The binder covers a strongly basic face of its target, a response regulator transcription factor from a Chloroflexota bacterium. Most of that face is a helix studded with arginines, with a few small hydrophobic side chains between them. Beside it lies a loop rich in aromatic and acidic residues. Every structure here, and every gain, loss or tie, is a computed estimate, not a laboratory measurement.

Target sequence: MRKARQEEEAVNQGRLEFKDLVIDLNERRVFHDSSEVLLTHTEFDLLAFLASNAGKVLSREKILNHVWGYEYPIETRVIDVHIRNLRRKIEQDPSHPFFILAVPGIGYRFTSAGKLG

Starting binder: LSELERRAYIVGEHLDDLTAAHKEYHRNGPSEALEATLERLLREAREQRASTEAAIAALSEDEAAERAQLREIVEDYDFIIRSLEELRERVARR

Here is the predicted structure of the unmutated complex.
Amino acid sequence: MRKARQEEEAVNQGRLEFKDLVIDLNERRVFHDSSEVLLTHTEFDLLAFLASNAGKVLSREKILNHVWGYEYPIETRVIDVHIRNLRRKIEQDPSHPFFILAVPGIGYRFTSAGKLG
Amino acid sequence: LSELERRAYIVGEHLDDLTAAHKEYHRNGPSEALEATLERLLREAREQRASTEAAIAALSEDEAAERAQLREIVEDYDFIIRSLEELRERVARR
């Protein structure tokens, strides 16, 4: 009990928890229903950026600049393909996403619903 | 890992390779090494697209949801291939 409670307090920094999804920013690991979800480095950076800004609408340009950097203008459609791929990995039903929500004509928003502490 | 999850993972790897090739071109311009990399990436992406089309053809009529997801993966490869072809043209010109 004491050990688990102390570890929980130490680990809560750098963890993002939403319903049944846990994002460990320090170890760069993602768990859905306690099972690890394998993400590429880019997919993790994308998920981490969206989830760290839960509730905020992020434009495709802003996402591109933050995750892929300023170095080269890549078509913003690359964001949409990455989002589809990420949804396949973390959404219960990718056709009806809970976590990663499209904002038509603008970009994406990560849900603030179901966020745990 | 399901077949769909495996195909989605491979799409993610191809997207990262596409991005890295663009960054290499932006930073260092054309080179024989970049040309060789683009030829390999195109071959691999075309193989994955063809494999995904074959998987669609093998589905029964009542697997509509799986068919729709695999079609999205084919569309993702169409984007990747077109982007790689455009970059290859730029590398070949200069």
């Amino acid at each position: 009990m004491r050990k688990a409670r102390q570890e929980e307090e130490a680990v809560n920094q750098g963890r993002l928890e939403f319903k049944d999804l846990v994002i460990d920013l320090n170890e760069r690991r993602v768990f859905h229903d306690s099972s690890e979800v394998l993400l590429t480095h880019t997919e993790f950076d994308l998920l981490a950026f969206l989830a760290s800004n839960a509730g905020k609408v992020l434009s495709r340009e802003k996402i591109l600049n933050h995750v892929w950097g300023y170095e080269y203008p890549i078509e913003t459609r690359v964001i949409d393909v990455h989002i589809r791929n990420l949804r396949r990995k973390i959404e219960q039903d990718p056709s009806h996403p809970f976590f990663i929500l499209a904002v038509p004509g603008i970009g994406y928003r990560f849900t603030s619903a179901g966020k745990l502490g | 890992l399901s077949e769909l999850e495996r195909r989605a993972y491979i799409v993610g790897e191809h997207l990262d390779d596409l991005t890295a090739a663009h960054k290499e071109y932006h930073r260092n311009g054309p080179s024989e090494a970049l040309e060789a990399t683009l030829e390999r990436l195109l071959r691999e992406a075309r193989e994955q697209r063809a494999s995904t089309e074959a998987a669609i053809a093998a589905l029964s009529e009542d697997e509509a949801a799986e068919r729709a997801q695999l079609r999205e993966i084919v569309e993702d490869y169409d984007f990747i291939i077109r982007s790689l072809e455009e970059l290859r043209e730029r590398v070949a010109r200069r």

On the target, the helix presents Arg77, Val78, Val81, His82, Arg84, Asn85, Arg88 and Lys89, and the neighboring loop presents Glu71, Tyr72, Pro73, Ile74 and Glu75, with Trp68 close by. The binder, a 94-residue minibinder, meets them with its helices 1 and 3. In the starting model, binder Leu15 packed on Val81 and His82, while binder Asp76 formed salt bridges with Arg84 and Arg88. Binder Phe79 lay against Glu75, Arg77 and Val78. Binder Arg82 sat near target Arg77, a pairing of like charges. This was the first working design.

## F79Y

The first design carried F79Y, in helix 3. Predicted affinity was essentially unchanged, and the working design stayed as it was. Phe79 had packed on the target's Glu75, Arg77 and Val78; Tyr79 kept only Val78. Binder His26 also lost its packing on target Tyr72. The contacts alone do not explain why these losses cost so little, though tyrosine did preserve an aromatic ring.

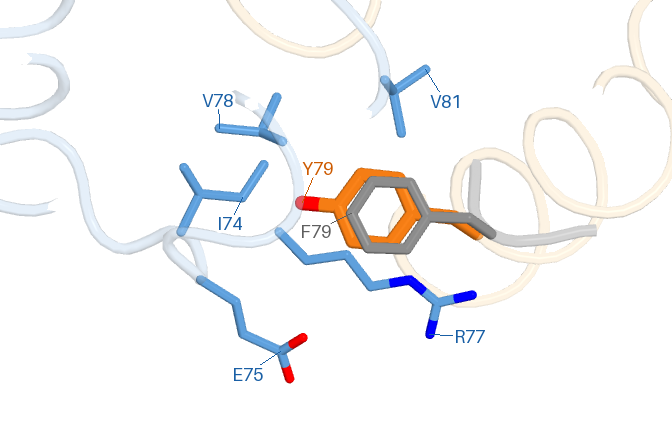
Close-up of F79Y with the target's Ile74, Glu75, Arg77, Val78 and Val81 in blue, the old side chain in gray and the new one in orange. The close-ups each come from a single predicted structure, whose polar contacts are dashed; the description keeps to bonds found in a majority of the models.

## L15F + H26E + D76R

This design combined L15F and H26E in helix 1 with D76R in helix 3. It underperformed the working design in silico by a wide margin and was dropped. Leu15 had packed on Val81 and His82, His26 had hydrogen-bonded to the backbone of Glu71, and Asp76 had bridged Arg84 and Arg88. The model could not place the variant reliably, so its new contacts are unknown. D76R probably hurt by setting a positive charge near two arginines, but the three mutations cannot be separated.

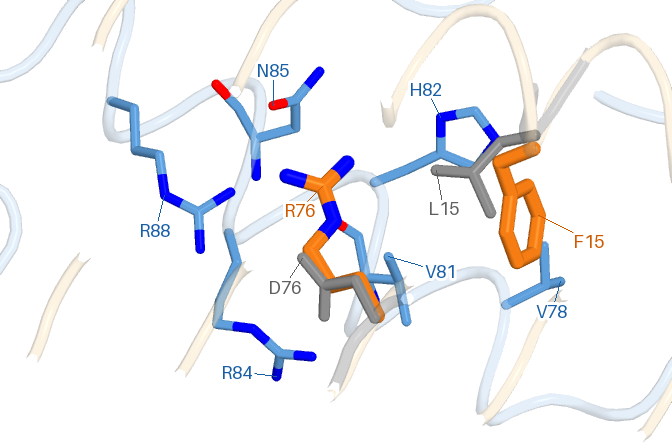
Close-up of D76R and L15F, laid onto the earlier design's pose, with the target's Val78, Val81, His82, Arg84, Asn85 and Arg88.

## L15P

Here L15P was the only mutation. Predicted binding was far weaker, and the working design kept Leu15. That leucine sat in helix 1 against the target's Val81 and His82. No trustworthy placement emerged for the proline variant. A likely reason is that proline disrupts helices, which could disturb far more than this one contact.

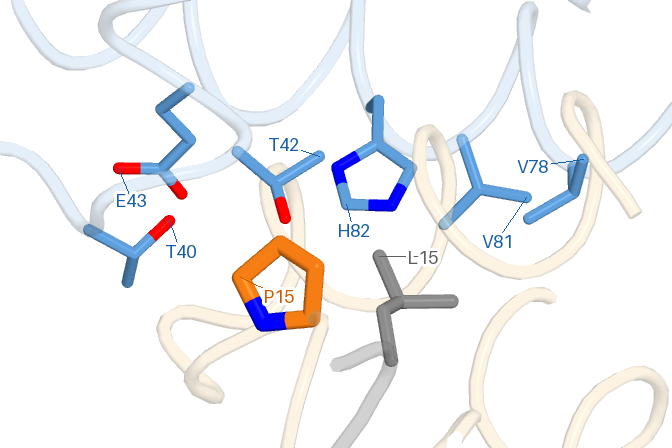
Close-up of L15P, laid onto the earlier design's pose, with the target's Thr40, Thr42, Glu43, Val78, Val81 and His82.

## E13Q + L15I + D76Y

Two helix 1 mutations, E13Q and L15I, were joined by D76Y in helix 3. Computed binding went down sharply, and none of the three was kept. Glu13 had no steady contact to lose, Leu15 packed on Val81 and His82, and Asp76 held its salt bridges to Arg84 and Arg88. The variant's pose was again too uncertain to read. Tyrosine lacks aspartate's negative charge, which may have contributed, but the design does not isolate it.

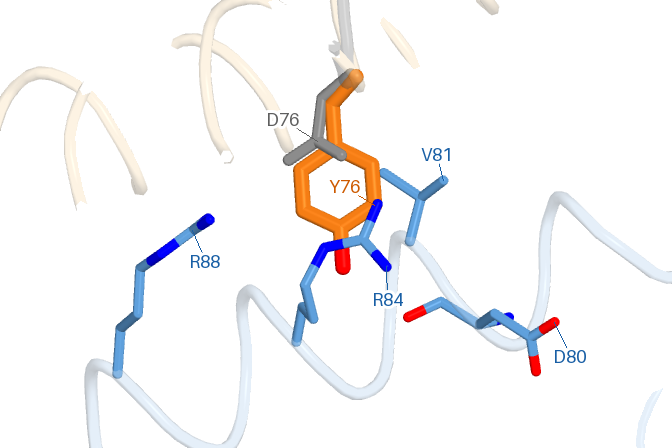
Close-up of D76Y, laid onto the earlier design's pose, with the target's Asp80, Val81, Arg84 and Arg88.

## R82E

This design reversed one charge in helix 3 with R82E. Predicted affinity rose by a large margin, and R82E was carried into the working design. Arg82 had faced target Arg77, like against like; Glu82 formed a salt bridge with it instead. The swap also left Glu82 near target Glu75, a less favorable neighbor. Elsewhere, binder Thr19 gained a hydrogen bond to Trp68, while binder Glu72 stopped packing on Arg84. Replacing a repulsion with an attraction is the likeliest source of the gain.

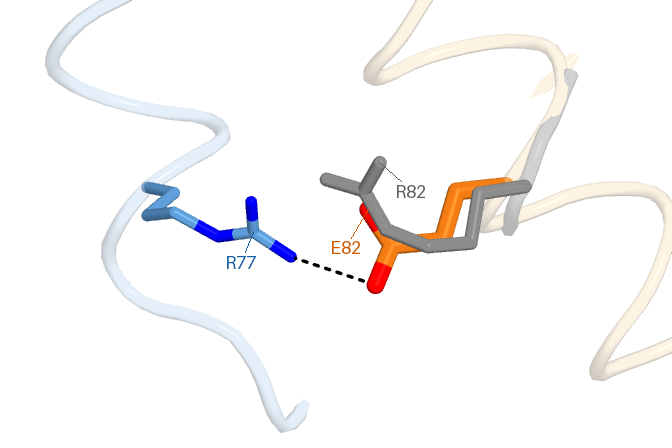
Close-up of R82E with the target's Arg77.

## I73A

I73A shortened a hydrophobic side chain in helix 3. The design fared far worse in predicted affinity, so Ile73 stayed. Ile73 had packed on target Arg88, and Ala73 made no steady contact, presumably because it is too small. Helix 1 changed too: Ala8 lost its backbone hydrogen bond to Asn85 and its packing on Arg88, and Val11 came away from Asn85. New packing by binder Lys23 on Trp68, Gln69 on Arg88 and Glu72 on Arg84 did not compensate.

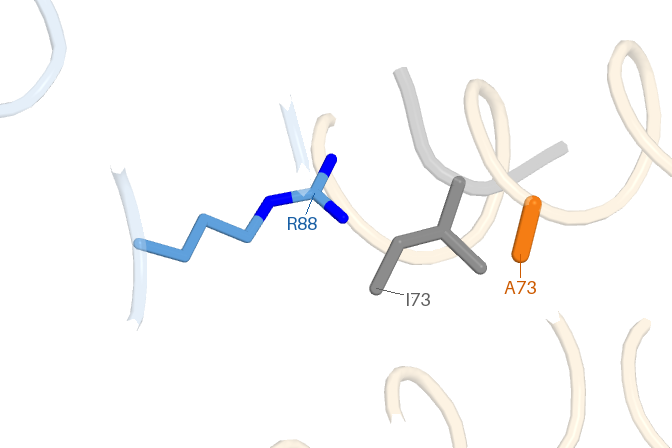
Close-up of I73A with the target's Arg88.

## A8S + L42I + E86R

A8S in helix 1, L42I in helix 2 and E86R in helix 3 were tested together. Predicted binding was weaker, and the working design was unchanged. Ser8 kept the backbone hydrogen bond to Asn85, and its side chain added hydrogen bonds to Asn85 and Arg88 and packed on Lys89. Position 42 made no steady contact before or after. Arg86 gained a salt bridge with target Glu75, but Glu82 lost its bridge to Arg77, and the hydrogen bonds from Asp16 to Thr40 and from Thr19 to Trp68 disappeared. Those losses may have outweighed the gains; no single mutation can be blamed.

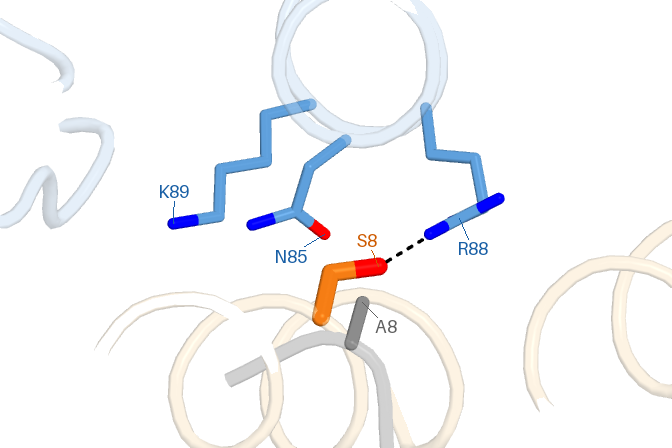
Close-up of A8S with the target's Asn85, Arg88 and Lys89.

## A20G + H26F + E82M

This design placed A20G and H26F in helix 1 and E82M in helix 3. It underperformed in silico by a large margin and was set aside. Position 20 had no steady contact in either version. Phe26 extended His26's packing on Glu71 to Tyr72 and Pro73. Met82, however, only grazed Arg77, and Thr19 lost its hydrogen bond to Trp68. Uncharged methionine cannot form the salt bridge that Glu82 had made, a plausible but unisolated cause.

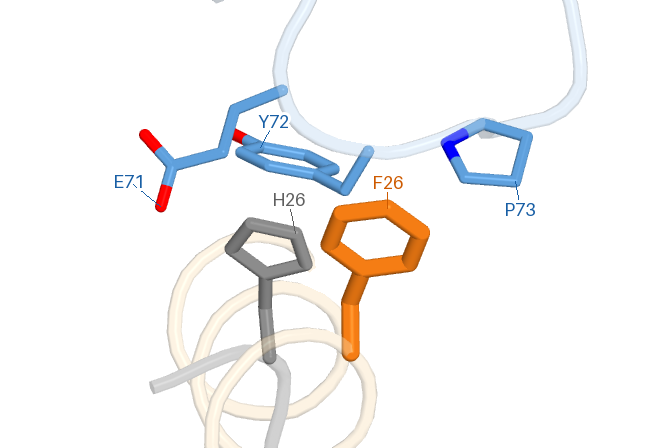
Close-up of H26F with the target's Glu71, Tyr72 and Pro73.

## H22Q + K23R + E86R

H22Q and K23R, both in helix 1, were combined with E86R in helix 3. Predicted affinity decreased greatly, and all three were left behind. Gln22 exchanged His22's slight contact with Tyr72 for an equally slight one with Ile74. Arg23 kept Lys23's packing on Tyr72, added packing on Trp68 and hydrogen-bonded to the latter's backbone. Arg86 again bridged target Glu75 while Glu82 lost Arg77. That lost bridge may have mattered, but the contacts do not settle which mutation did the harm.

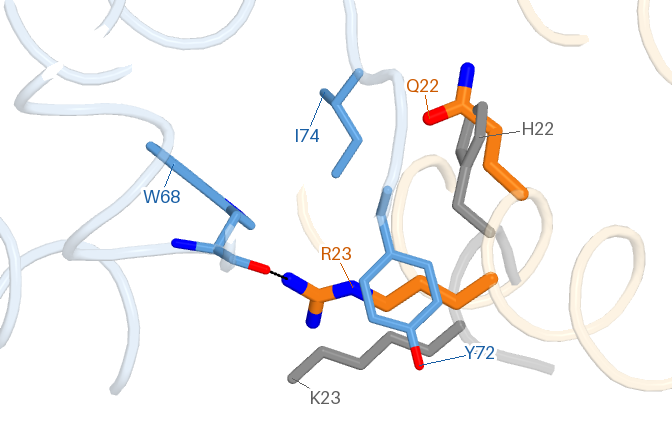
Close-up of K23R and H22Q with the target's Trp68, Tyr72 and Ile74.

## A8L

A8L was tested alone. Computed binding went down, and Ala8 was retained. In the working design, Ala8 made a backbone hydrogen bond to Asn85 and packed on Arg88. Leu8 packed on Arg88 and Lys89 but lost the hydrogen bond. Val11 also lost Asn85, and Thr19 its hydrogen bond to Trp68, despite new packing by Tyr9 and Glu13 on Thr40. Leucine's extra bulk may have been hard to fit while keeping the backbone contact.

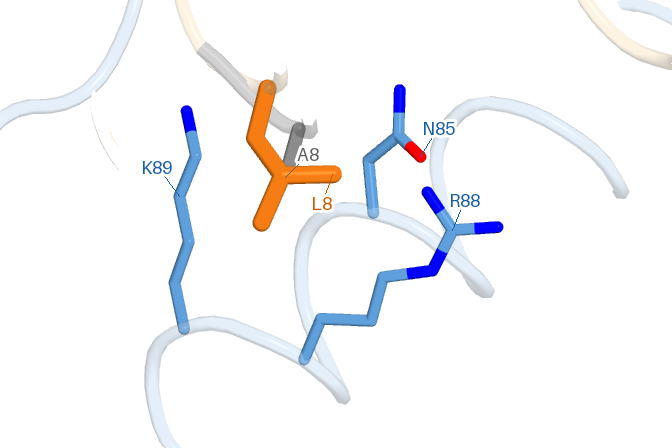
Close-up of A8L with the target's Asn85, Arg88 and Lys89.

## T19S + K23R + H26F

Three helix 1 mutations, T19S, K23R and H26F, were made together. The design outperformed its predecessor in silico, and all three joined R82E in the working design. Thr19 had hydrogen-bonded to and packed on Trp68; Ser19 hydrogen-bonded to both Trp68 and Tyr72 and packed on Tyr72. Arg23 gave up Lys23's packing on Tyr72 for a hydrogen bond to the backbone of Trp68. Phe26 kept His26's packing on Glu71 and added Pro73. The set as a whole seems to suit this mixed polar and hydrophobic loop, but the shares are unknown.

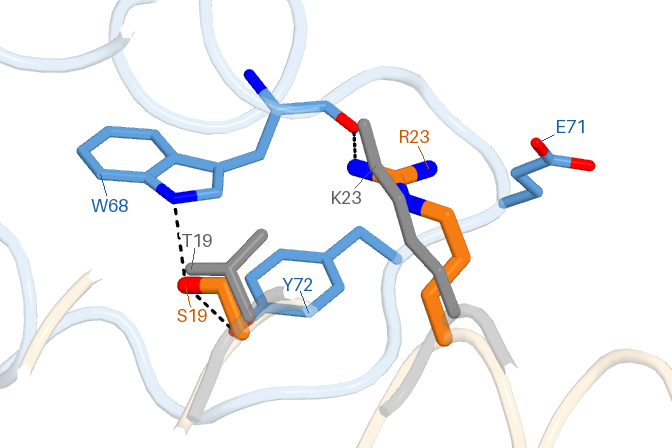
Close-up of T19S and K23R with the target's Trp68, Glu71 and Tyr72.

## Y9Q + L18M + D76W

Y9Q and L18M in helix 1 were paired with D76W in helix 3. Predicted binding was much weaker, and the working design stood. Tyr9 and Leu18 had made only marginal contacts, with Lys89 and Tyr72, whereas Asp76 packed on Val81 and bridged Arg84 and Arg88. No dependable pose was found. Tryptophan is large and uncharged, a poor stand-in for aspartate beside arginines, though the other two mutations may also have contributed.

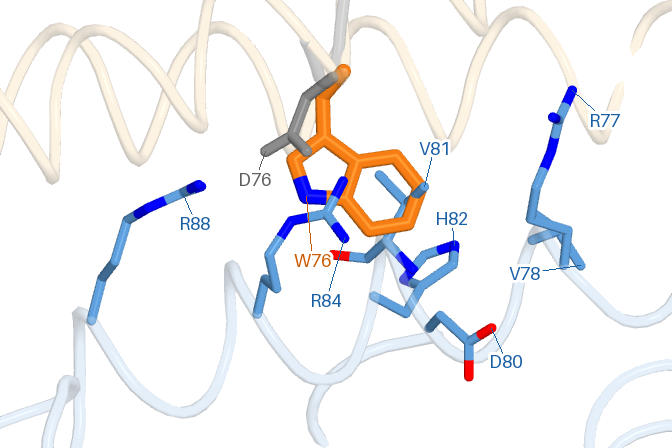
Close-up of D76W, laid onto the earlier design's pose, with the target's Arg77, Val78, Asp80, Val81, His82, Arg84 and Arg88.

## A8S

This design tested A8S by itself. Predicted affinity fell, and alanine remained at position 8. Ser8 preserved the backbone hydrogen bond to Asn85 and exchanged Ala8's packing on Arg88 for a side-chain hydrogen bond to the same residue. On contacts alone that looks like an even trade, so the drop is not clearly explained.

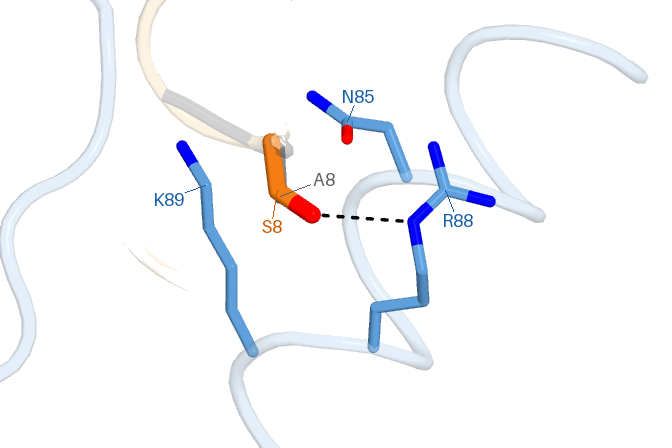
Close-up of A8S, tested alone, with the target's Asn85, Arg88 and Lys89.

## D76S

D76S, also a lone mutation, removed a charge from helix 3. The design's predicted binding was weaker, and Asp76 stayed. Its salt bridges to Arg84 and Arg88 vanished, leaving Ser76 with only slight contact to Val81 and Arg84. Val11 lost Asn85 as well, while Gln69 gained a hydrogen bond to Arg88. The missing negative charge is the probable cause.

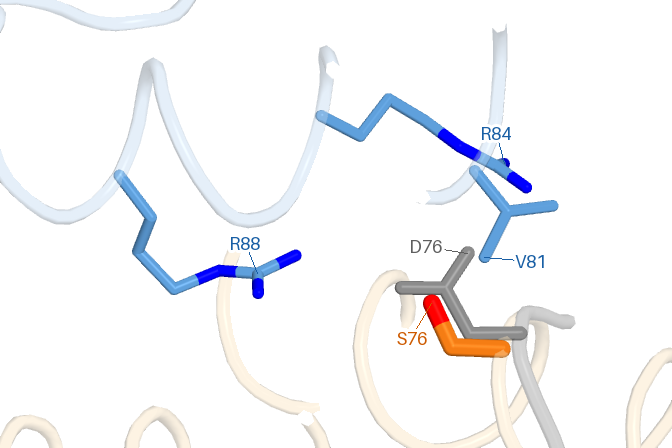
Close-up of D76S with the target's Val81, Arg84 and Arg88.

## A8S + E13Q + Q69D

A8S and E13Q in helix 1 were joined by Q69D in helix 3. Predicted affinity dropped heavily, and the working design did not change. Ser8 behaved as it had alone, and position 13 kept its faint contact with Thr40. Asp69 lost Gln69's hydrogen bond to Ser95 and only skimmed Arg88. Further away, Arg23 lost the Trp68 backbone, Phe26 lost Pro73 and Phe79 lost Val81. These scattered losses fit the result without showing which mutation caused them.

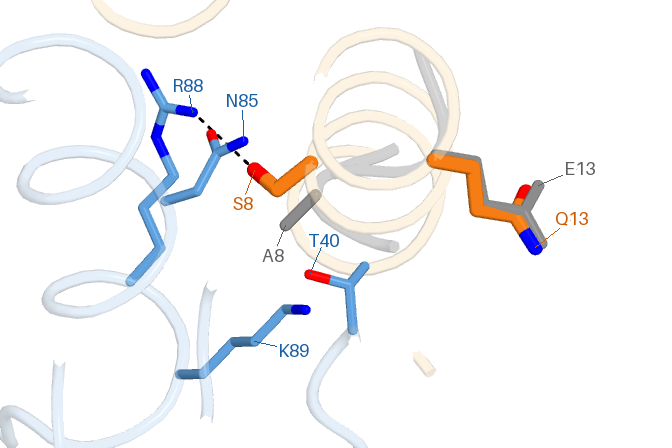
Close-up of A8S and E13Q with the target's Thr40, Asn85, Arg88 and Lys89.

## A8S + E32D + Q69D

This design combined A8S, E32D in helix 2 and Q69D. Computed binding went down by a large margin, so nothing was carried forward. Ser8 kept only its backbone hydrogen bond to Asn85. Position 32 touched nothing steadily in either version, and Asp69 lost Ser95 without a replacement. Tyr9 gained packing on Thr40 as Asp16 lost its hydrogen bond there. Fewer contacts at positions 8 and 69 may explain part of the fall.

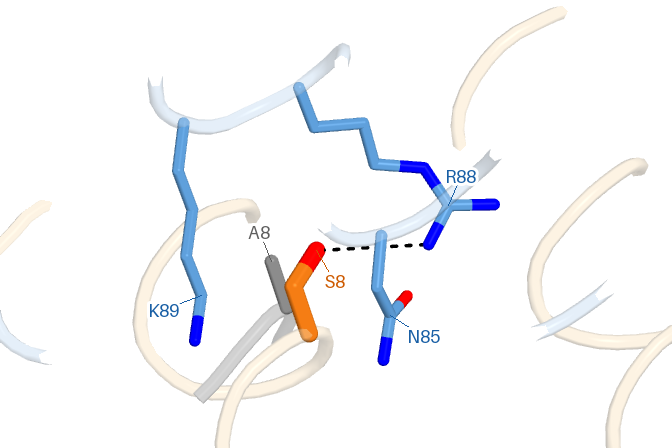
Close-up of A8S, made alongside E32D and Q69D, with the target's Asn85, Arg88 and Lys89.

## A8S + Q69D + D76S

A8S, Q69D and D76S were made together. The design underperformed in silico, and the working design was kept. Ser8 hydrogen-bonded to Arg88 while keeping its backbone bond to Asn85, Asp69 barely reached Arg88, and Ser76 lost both salt bridges. Binder Glu75 formed a new one with Arg84, which may have recovered some of the lost charge pairing, but evidently not enough.

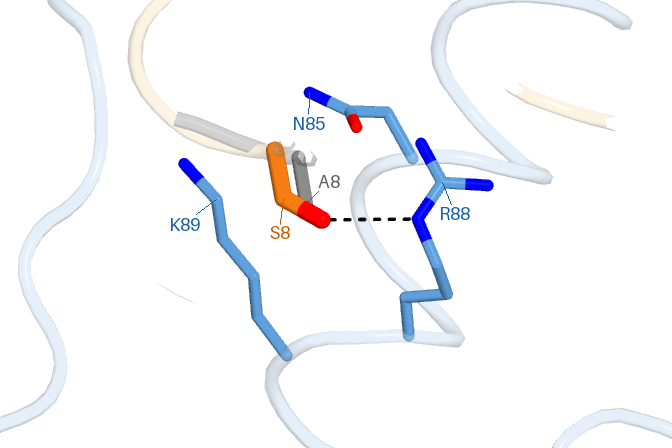
Close-up of A8S, made alongside Q69D and D76S, with the target's Asn85, Arg88 and Lys89.

## The best design and what the target wants

The best design overall was the one carrying T19S, K23R, H26F and R82E, with predicted affinity far above the starting binder's.

Best design: LSELERRAYIVGEHLDDLSAAHREYFRNGPSEALEATLERLLREAREQRASTEAAIAALSEDEAAERAQLREIVEDYDFIIESLEELRERVARR

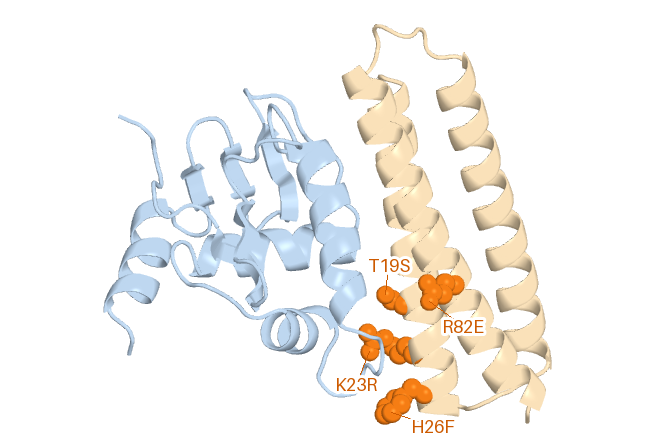
The whole final complex, with the target in pale blue, the binder in pale orange and the side chains that differ from the start as orange spheres.

The predictions favor negative charge on helix 3 facing the target's arginines. Glu82 pairs with Arg77, and Asp76 with Arg84 and Arg88. Losing the charge at 76 weakened predicted binding on its own, and arginine, tyrosine and tryptophan there appeared only in designs that fell much further.

Between the charges, the target wants well-fitted hydrophobic side chains. Ile73 should keep its size against Arg88, and Leu15 should not become proline; phenylalanine and isoleucine at 15 were tried only in losing combinations. Position 79 accepts phenylalanine or tyrosine about equally. Position 8 favors small, nonpolar alanine, since both serine and leucine alone lowered predicted affinity.

Toward the Trp68 to Pro73 loop, the predictions favor Ser19, Arg23 and Phe26 as a set. Their individual worth is open, as K23R and H26F also appeared in losing combinations.

Two cautions are weaker. Q69D, which lost the hydrogen bond to Ser95, and E86R, which coincided with loss of the Glu82 salt bridge, featured only in losing designs, but never alone. The clearest things to avoid are positive charge facing the arginine helix, loss of the acids that pair with it, and proline within the helix that contacts it.